# Fitting a helical minibinder to an archaeal Nudix protein

The surface this binder covers is a stretch of beta strands, bordered by short loops and parts of helices, on an archaeal Nudix hydrolase domain-containing protein. It mixes charged and polar side chains with exposed tyrosines, and the 63-residue binder lays two helices across it.

Target sequence: MKEQTNHKKDYHKQNHQCPFTTTDIIIEYNDGSRNGIILVTRKNPPYGLAVPGGFAELGLTLEENAKKEAKEETGLEIIIENPEKPLCVHSHPNRDPRGHMISNTYIARGYGTLRAGDDAKTARLYTINEVKGLIQQEKLVFDHARILEKYLRHKGYYK

Starting binder sequence: NRKLRIEFLIDFIAKDIRNLKKVEAEAAAAGGEEKKEKRKLADLIRQYIYFLIQQLIQALQQQ

Predicted complex (target, then binder):
């Protein structure tokens, strides 16, 4: 139901300034032989590896948005581990060089065939050891290295 | 690391069993295209559970 879009509660038409909201999704995946998570290679600045995700859309819950972004960027269907409690919320005004972005990061399980993308991003499976290496080599954009450190600690992989 | 791989497989299997139950319940409550989509996802999750169990058996046998 979209009734709140047609009154004085239509903040977006009243030009109220606020941070953008994004969803990021740490997608756990098995490709038939390897286990890990999906990261995407950005084709536009800032260049590097990122957790799949994007801007939240008007009219979608964060869970709905996460499922949409995951499908678009990876081809995978996902089930979010805890839709009511993200792994972390990162809100520092300078975390994203594009502007003030509040990121909500979920952990999800991915199913289906990983798309070898020829879109704006290319998605690949990285094992936990590979993820640790990527963090050390500063290959992640935004504050995604910090997000992945929290994931590794949450799962007990970071020691 | 074989131990880490076994731990991942066990975690994924347990997670996929819970997810299958959730999706089956959603399919039972849904109608139309949503029901069809949920049934497809449930079938896919069943395939993953089977394949993960086979991967686990192989990892345990290589001990």
């Amino acid at each position: 139901m979209k009734e709140q879009t047609n009154h004085k509660k239509d903040y977006h038409k009243q030009n109220h300034q606020c941070p953008f909201t994004t969803t990021d999704i740490i997608i756990e995946y098995n490709d038939g032989s390897r286990n890990g998570i999906i990261l995407v290679t950005r084709k536009n600045p800032p260049y590097g590896l990122a957790v799949p995700g994007g801007f939240a859309e008007l009219g979608l819950t964060l869970e709905e948005n996460a499922k949409k972004e995951a499908k678009e960027e990876t081809g995978l269907e996902i089930i979010i581990e805890n839709p009511e409690k993200p792994l972390c919320v990162h809100s520092h005004p300078n975390r994203d060089p594009r502007g003030h972005m509040i990121s909500n990061t979920y952990i999800a399980r991915g199913y289906g065939t990983l798309r070898a993308g020829d879109d704006a991003k290319t998605a690949r499976l990285y094992t936990i050891n590979e993820v640790k290496g990527l963090i050390q080599q500063e290959k992640l954009v935004f504050d995604h290295a910090r997000i992945l450190e929290k994931y590794l600690r949450h799962k007990g992989y970071y020691k | 690391n074989r131990k880490l791989r076994i731990e991942f497989l066990i975690d994924f299997i347990a997670k996929d069993i819970r997810n299958l139950k959730k999706v089956e319940a959603e399919a039972a409550a849904a109608g139309g295209e949503e029901k069809k989509e949920k049934r497809k996802l449930a079938d896919l999750i069943r395939q993953y559970i089977y394949f993960l169990i086979q991967q686990l058996i192989q990892a345990l046998q290589q001990q």

All structures and outcomes here are computed, with effects judged by comparing predicted interfaces, and nothing is measured. Each variant adds mutations to the working design, the best binder so far, and is compared with it. Mutations always refer to the binder.

## The central strands and their flanks

In helix 1, the binder's Phe12 covers target Glu28, Tyr29, Asn30 and Arg109, while Gln55 in helix 2 hydrogen-bonds to target Asn30 and the Gly32 backbone. What happens when F12L and Q55N shrink both?

Predicted affinity is higher, and this becomes the working design. Leu12 keeps only Arg109 and Asn55 merely grazes the target, but binder Phe8 gains target Glu28 and Gly36, and binder Leu9 meets Asn35. Helix 1 may settle differently, though neither mutation can be credited alone.

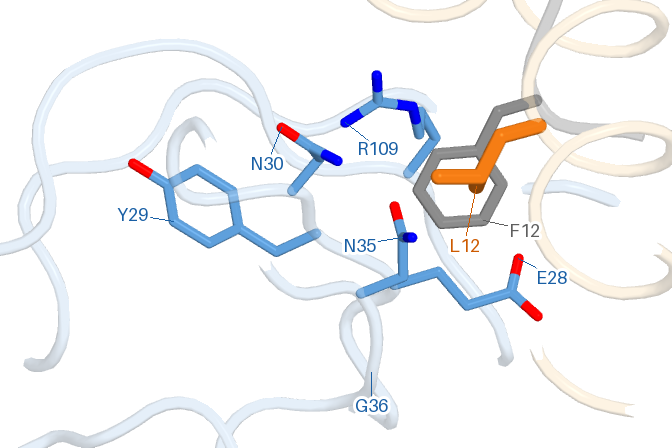
F12L near target Glu28, Tyr29, Asn30 and Arg109, with the old side chain in gray, the new in orange and target residues in blue. These views use one predicted model apiece and draw its polar contacts as dashes; the text follows the consensus of the predictions, so the two can differ.

Binder Phe8 now spans target Glu28, Asn35, Gly36, Ile128 and Tyr157, Leu12 rests on Arg109, and Leu41 touches Tyr111. How do F8Y, L12R and L41A fare?

The modelled interface deteriorates sharply, leaving no reliable placement for the binder. An arginine facing the target's Arg109 could be repelled, although the added hydroxyl and the trimmed leucine may matter too.

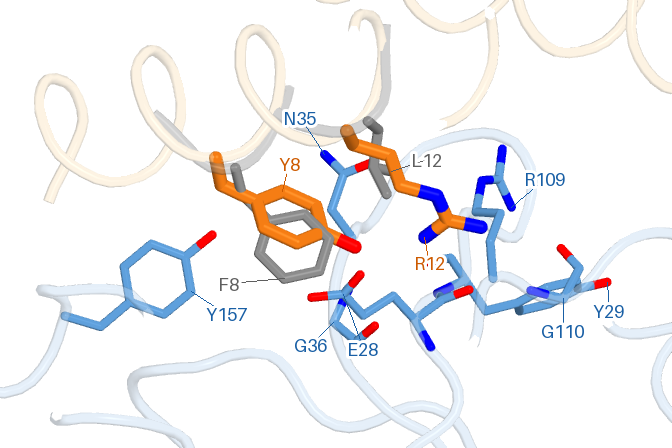
F8Y and L12R, laid onto the earlier pose, near target Glu28, Asn35, Arg109 and Tyr157.

Binder Tyr48 lies against target Tyr111 and hydrogen-bonds to the Gly112 backbone. Asn1 brushes target Asn129, and Asn55 skims Asn30, Gly32 and Ser33. What comes of N1S, Y48Q and N55M?

Predicted affinity is lower. Gln48 still touches Tyr111 and hydrogen-bonds to Arg109 and the Asn30 backbone, while Met55 sits closer against its neighbours. These gains may not repay the loss of an aromatic ring.

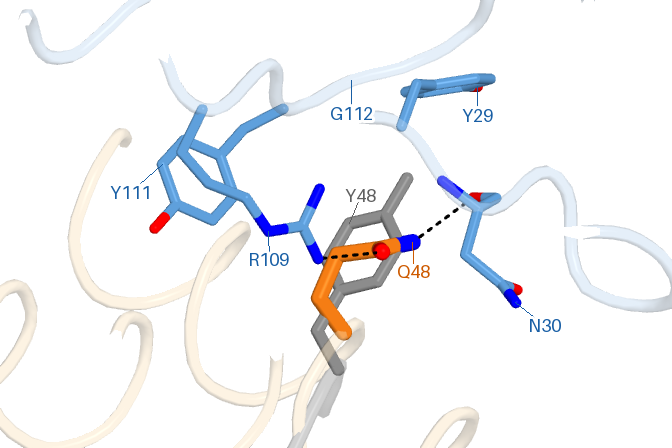
Y48Q among target Tyr29, Asn30, Arg109, Tyr111 and Gly112.

Binder Leu4 leans on target Tyr157, next to the Phe8 site, and Phe51 covers target Gly32. Where do L4E, F8M and F51N lead?

They lead to much lower predicted affinity. Glu4 and Asn51 find no lasting partners, Met8 reaches only Asn35, and binder Asp11 loses its salt bridge to target Lys155. Making two hydrophobic contacts polar probably loosens both helices.

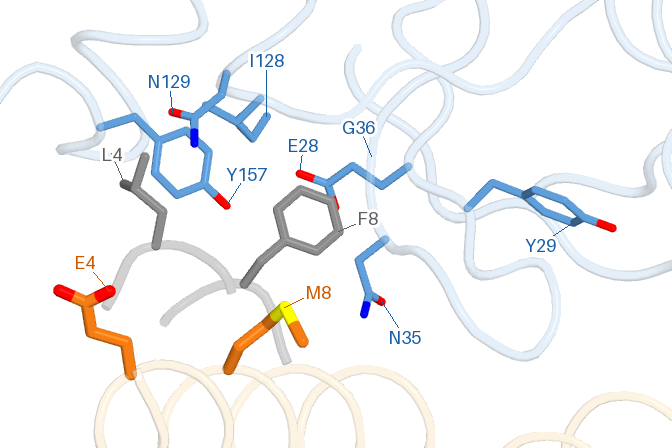
F8M and L4E near target Asn35, Ile128 and Tyr157.

Binder Phe8 still reaches from target Glu28 to Tyr157, Leu12 touches Arg109, and Tyr48 holds Tyr111 and Gly112. What about F8M, L12F and Y48F?

The modelled interface improves, making this the working design. Met8 contacts Asn35, Ile128 and Tyr157, so methionine can serve here. The restored Phe12 spreads over Glu28, Tyr29, Asn30, Asn35 and Arg109, and Phe48 adds Tyr29 while giving up a hydrogen bond. A flexible residue at 8 may complement the ring at 12, but the individual effects are not separated.

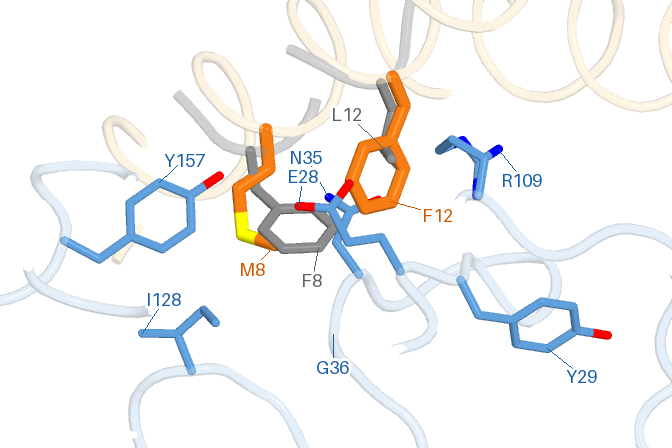
F8M and L12F against target Glu28, Tyr29, Asn35, Arg109, Ile128 and Tyr157.

## Helix 1, from Tyr157 to Arg109

Binder Leu4 now touches target Ile128 and Tyr157, Asp11 pairs with Lys155 despite the nearby Glu28, and Leu41 meets Glu77. What do L4M, D11Y and L41S do?

Predicted affinity is far lower, and the binder cannot be placed with confidence. Tyrosine removes the like-charge pairing with Glu28 but also the salt bridge, a possible cost alongside the two lost leucines.

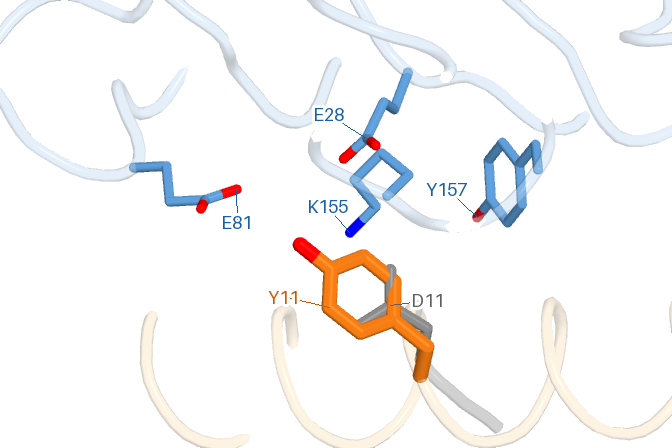
D11Y, laid onto the earlier pose, near target Glu28, Glu81, Lys155 and Tyr157.

Binder Asn1 hardly reaches target Asn129, Glu7 has no consistent partner, and Phe12 covers the central strands. How does the design respond to N1Q, E7L and F12I?

Its modelled interface deteriorates badly. Gln1 and Leu7 hold nothing, and Ile12 only skims Asn30, Asn35 and Arg109. The start of helix 1 also slips: Leu4 leaves target Ile128 and Tyr157, and Arg5 loses its hydrogen bond to the target's Ser33 backbone. Branched isoleucine may be too compact to replace the ring.

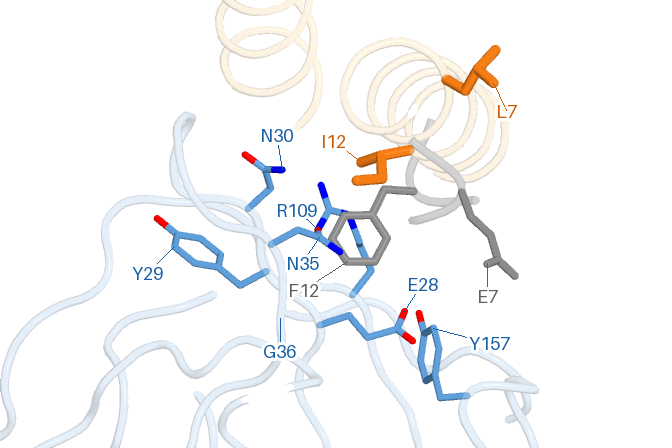
F12I and E7L near target Asn30, Asn35, Arg109 and Tyr157.

Binder Phe51 lies over target Asn30 and Gly32. With Asn1 again near Asn129 and Phe12 on the strands, what follows from N1S, F12I and F51W?

Much lower predicted affinity follows. Trp51 contacts Asp31 and Gly32, Ser1 is unengaged, Ile12 makes only glancing contact, and helix 1 slips in the same way. The repeat casts suspicion on isoleucine without isolating it.

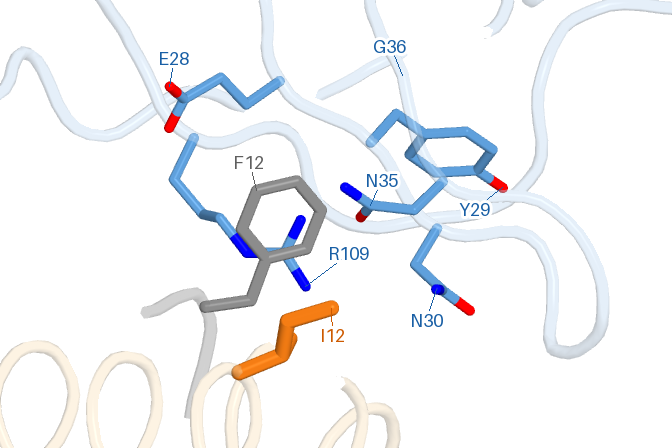
F12I beside target Glu28, Tyr29, Asn30, Asn35 and Arg109.

Binder Asn55 now hydrogen-bonds to the target's Gly32 backbone, Lys36 has no regular partner, and Phe12 occupies the centre. What is the effect of F12L, K36E and N55Q?

The modelled interface deteriorates greatly. Gln55 bonds to Asn30 and touches Ser33, and Glu36 stays free, but Leu12 holds only Arg109 and the Leu4 and Arg5 contacts go. Leucine served earlier beside Phe8, so its suitability may depend on its neighbours.

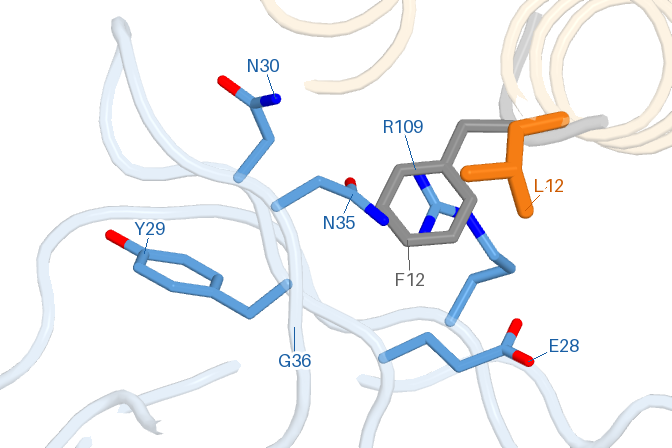
F12L, with target Glu28, Tyr29, Asn30, Asn35 and Arg109.

## Helix 2 and the contacts alongside it

At opposite ends of helix 2's contact face, Leu41 touches target Glu77 and Asn55 bonds to Gly32. What do L41I and N55E bring?

Predicted affinity is far lower, with no dependable binding arrangement. Glutamate could be unwelcome near the target's Asp31, and isoleucine favours helices less than leucine does, but there are no contacts to test either idea.

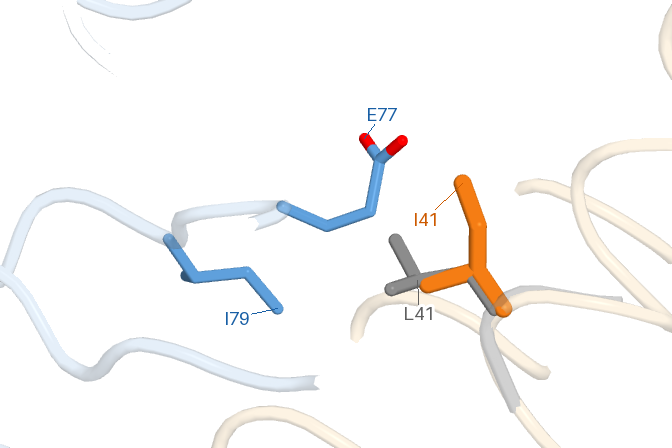
L41I, laid onto the earlier pose, near target Glu77 and Ile79.

Binder Leu9 rests against target Asn35, Phe12 covers the strands, and Phe51 sits over Asn30 and Gly32. How do L9M, F12L and F51I compare?

The modelled interface deteriorates steeply. Met9 loses its partner, Leu12 just brushes Asn35 and Arg109, Ile51 keeps only Gly32, and helix 1 slips again. Staying hydrophobic seems insufficient when the shapes change.

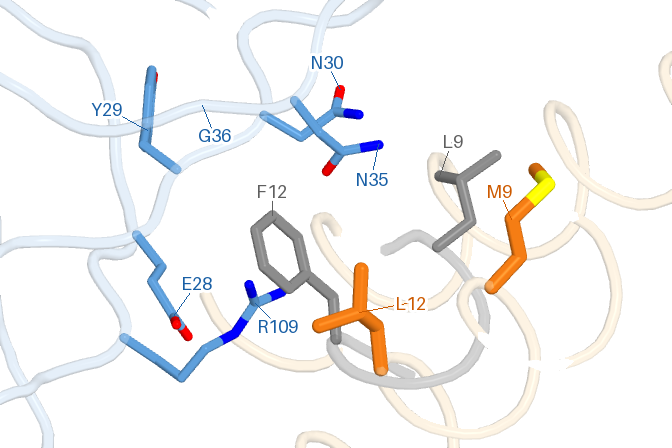
F12L and L9M near target Asn30, Asn35 and Arg109.

Binder Phe48 contacts target Tyr29, Tyr111 and Gly112, sharing Tyr29 with Phe12. What happens with F12S and F48M?

Predicted affinity ends up much lower. Ser12 scarcely reaches Arg109, Met48 keeps Tyr111 but trades its other partners for Asn30, and Leu4 and Arg5 lose their usual holds. Removing both rings probably leaves the central strands poorly covered.

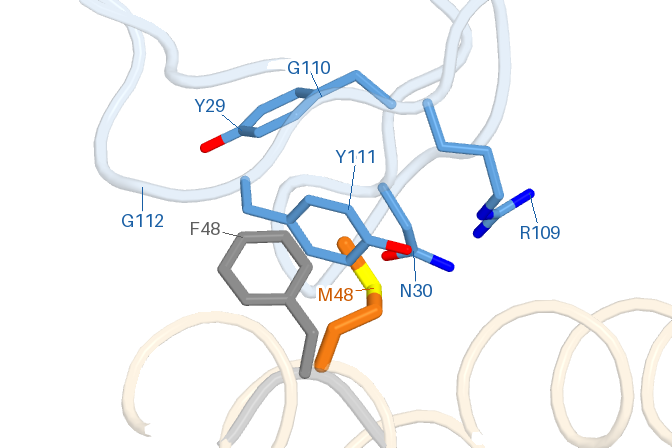
F48M among target Tyr29, Asn30, Tyr111 and Gly112.

Binder Met8 bridges target Asn35, Ile128 and Tyr157, and Leu52 touches Asn30. What results from M8I and L52S?

Predicted affinity is lower. Ile8 retains the same partners, but Ser52 only grazes Asn30, which binder Phe51 also leaves. Asn55 gains a hydrogen bond to Asn30, while Arg5 loses its bond to Ser33. Thinner cover over Asn30 is a plausible cause.

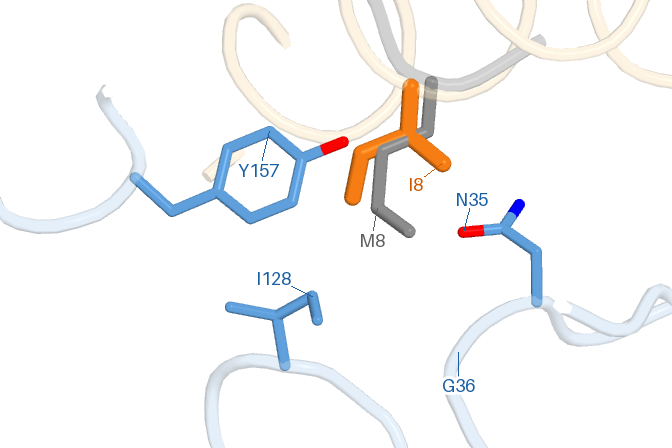
M8I against target Asn35, Gly36, Ile128 and Tyr157.

## The rim and the Gly32 loop

Binder Glu7 is unengaged, Phe12 lies across the strands, and Val23 lightly touches target Ile79. Where do E7I, F12W and V23A take the design?

The modelled interface deteriorates markedly. Ile7 and Ala23 hold nothing, and although Trp12 keeps all of phenylalanine's partners, the start of helix 1 slips and binder Lys15 comes near the like-charged target Arg109. The larger ring may shift the helix.

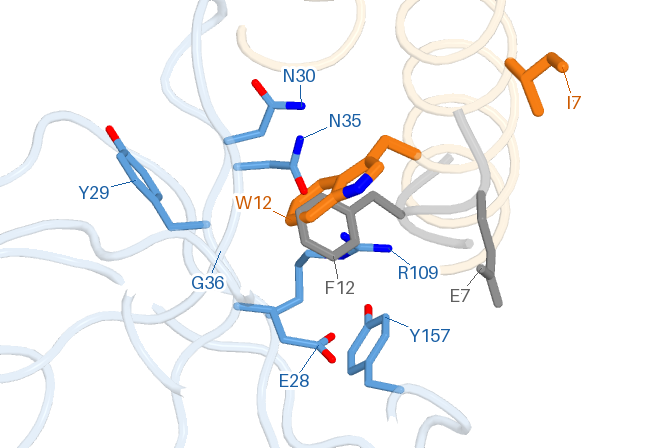
F12W and E7I near target Glu28, Tyr29, Asn35, Arg109 and Tyr157.

Binder Asn19 touches target Ile79 and hydrogen-bonds to Tyr111, while Met8 reaches Asn35, Ile128 and Tyr157. What do M8V and N19F change?

Predicted affinity is far lower. Phe19 keeps Ile79 but cannot make the hydrogen bond, and Val8 retains only Asn35, perhaps because it is too short. Helix 1 slips here too, so that movement does not require a mutation at 12.

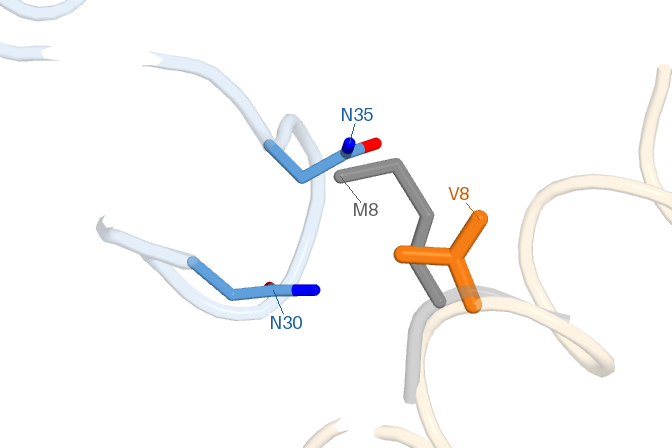
M8V near target Asn30 and Asn35, with the old binder laid onto the new pose.

Binder Leu4 meets target Ile128 and Tyr157, and Leu44 meets Tyr111 and Gly112. How do L4Q and L44A turn out?

The modelled interface deteriorates heavily. Gln4 has no stable contact, Ala44 only brushes Glu77, and binder Met8 loses Ile128 and Tyr157. Each helix gives up a leucine beside a target tyrosine, which probably weakens both footholds.

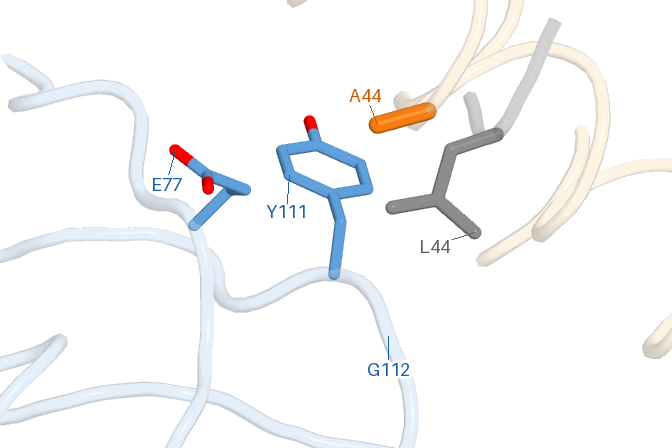
L44A near target Glu77, Tyr111 and Gly112.

Binder Ile45 also abuts target Tyr111, and Phe51 covers Asn30 and Gly32. What if I45F and F51V enlarge one and shrink the other?

Predicted affinity is much lower, and the binder's position becomes uncertain. Crowding at Tyr111 or lost cover over Gly32 could be responsible, but contacts cannot settle it.

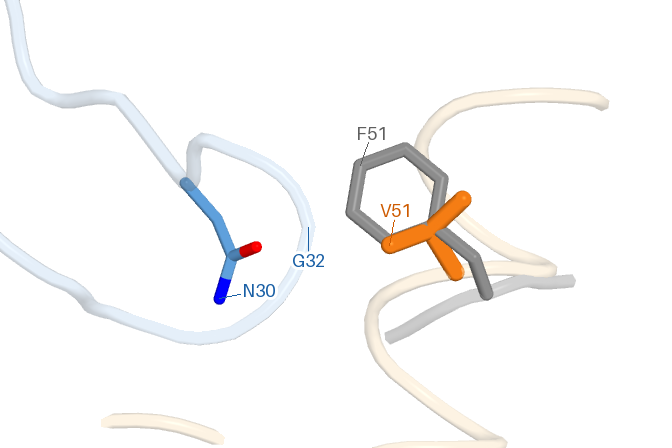
F51V, laid onto the earlier pose, near target Asn30 and Gly32.

Binder Arg5 hydrogen-bonds to the target's Ser33 backbone and, through its own backbone, to Asn35, which Leu9 also touches. What do R5K and L9M yield?

The modelled interface deteriorates sharply. Lys5 and Met9 make only faint contact, and binder Phe51 leaves target Asn30 and Gly32. Lysine keeps the charge, so arginine's reach and hydrogen-bonding geometry, or leucine's shape, may be what matters.

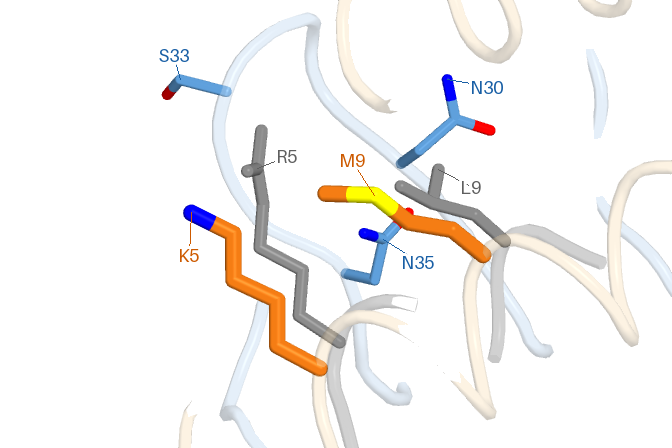
R5K and L9M beside target Asn30, Ser33 and Asn35.

Binder Phe12 and Leu52 both contact target Asn30. What happens when F12L and L52Y move the aromatic ring from one position to the other?

Predicted affinity is far lower. Tyr52 touches Asn30 and hydrogen-bonds to Arg109, but Leu12 only skims the strands, and helix 1 slips once more. A ring on helix 2 apparently does not substitute for one on helix 1.

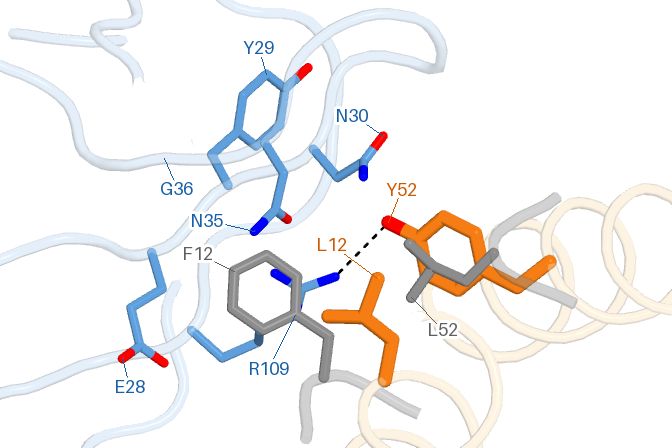
F12L and L52Y near target Tyr29, Asn30, Asn35 and Arg109.

## The whole binding surface

The best design comes from the fifth variant and differs from the start by F8M, Y48F and Q55N. Its interface is modelled with confidence, and its predicted affinity is much higher than the starting binder's.

Final binder sequence: NRKLRIEMLIDFIAKDIRNLKKVEAEAAAAGGEEKKEKRKLADLIRQFIYFLIQNLIQALQQQ

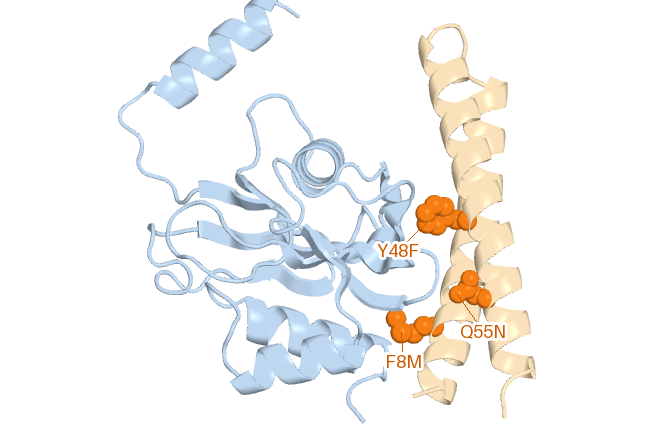
The final complex, with the target in pale blue, the binder in pale orange and side chains that differ from the start as orange spheres.

Because mutations always came in groups, the preferences at single positions remain inferences. On helix 1, the predictions favor Phe12 across the target's central strands, particularly alongside Met8, with Leu4 and Met8 covering target Ile128 and Tyr157. Binder Arg5 and Leu9 hold target Ser33 and Asn35. The binder also retains salt bridges from Asp11 to target Lys155, from Lys15 to Glu28 and Glu81, and from Asp16 to Arg109, with Asp16 and Asn19 hydrogen-bonding to Tyr111.

On helix 2, they favor leucine at 41 beside target Glu77, and Leu44, Ile45 and an aromatic ring at 48 around Tyr111. Binder Phe51, Leu52 and the small polar Asn55 cover the target from Asn30 to Gly32.

The predictions argue against polar replacements at binder positions 4, 48, 51 and 52, very short side chains at 8, 41 and 44, and resizing Phe12 once Met8 and Phe48 are in place. They favor keeping close hydrophobic cover on both helices over trading it for extra hydrogen bonds.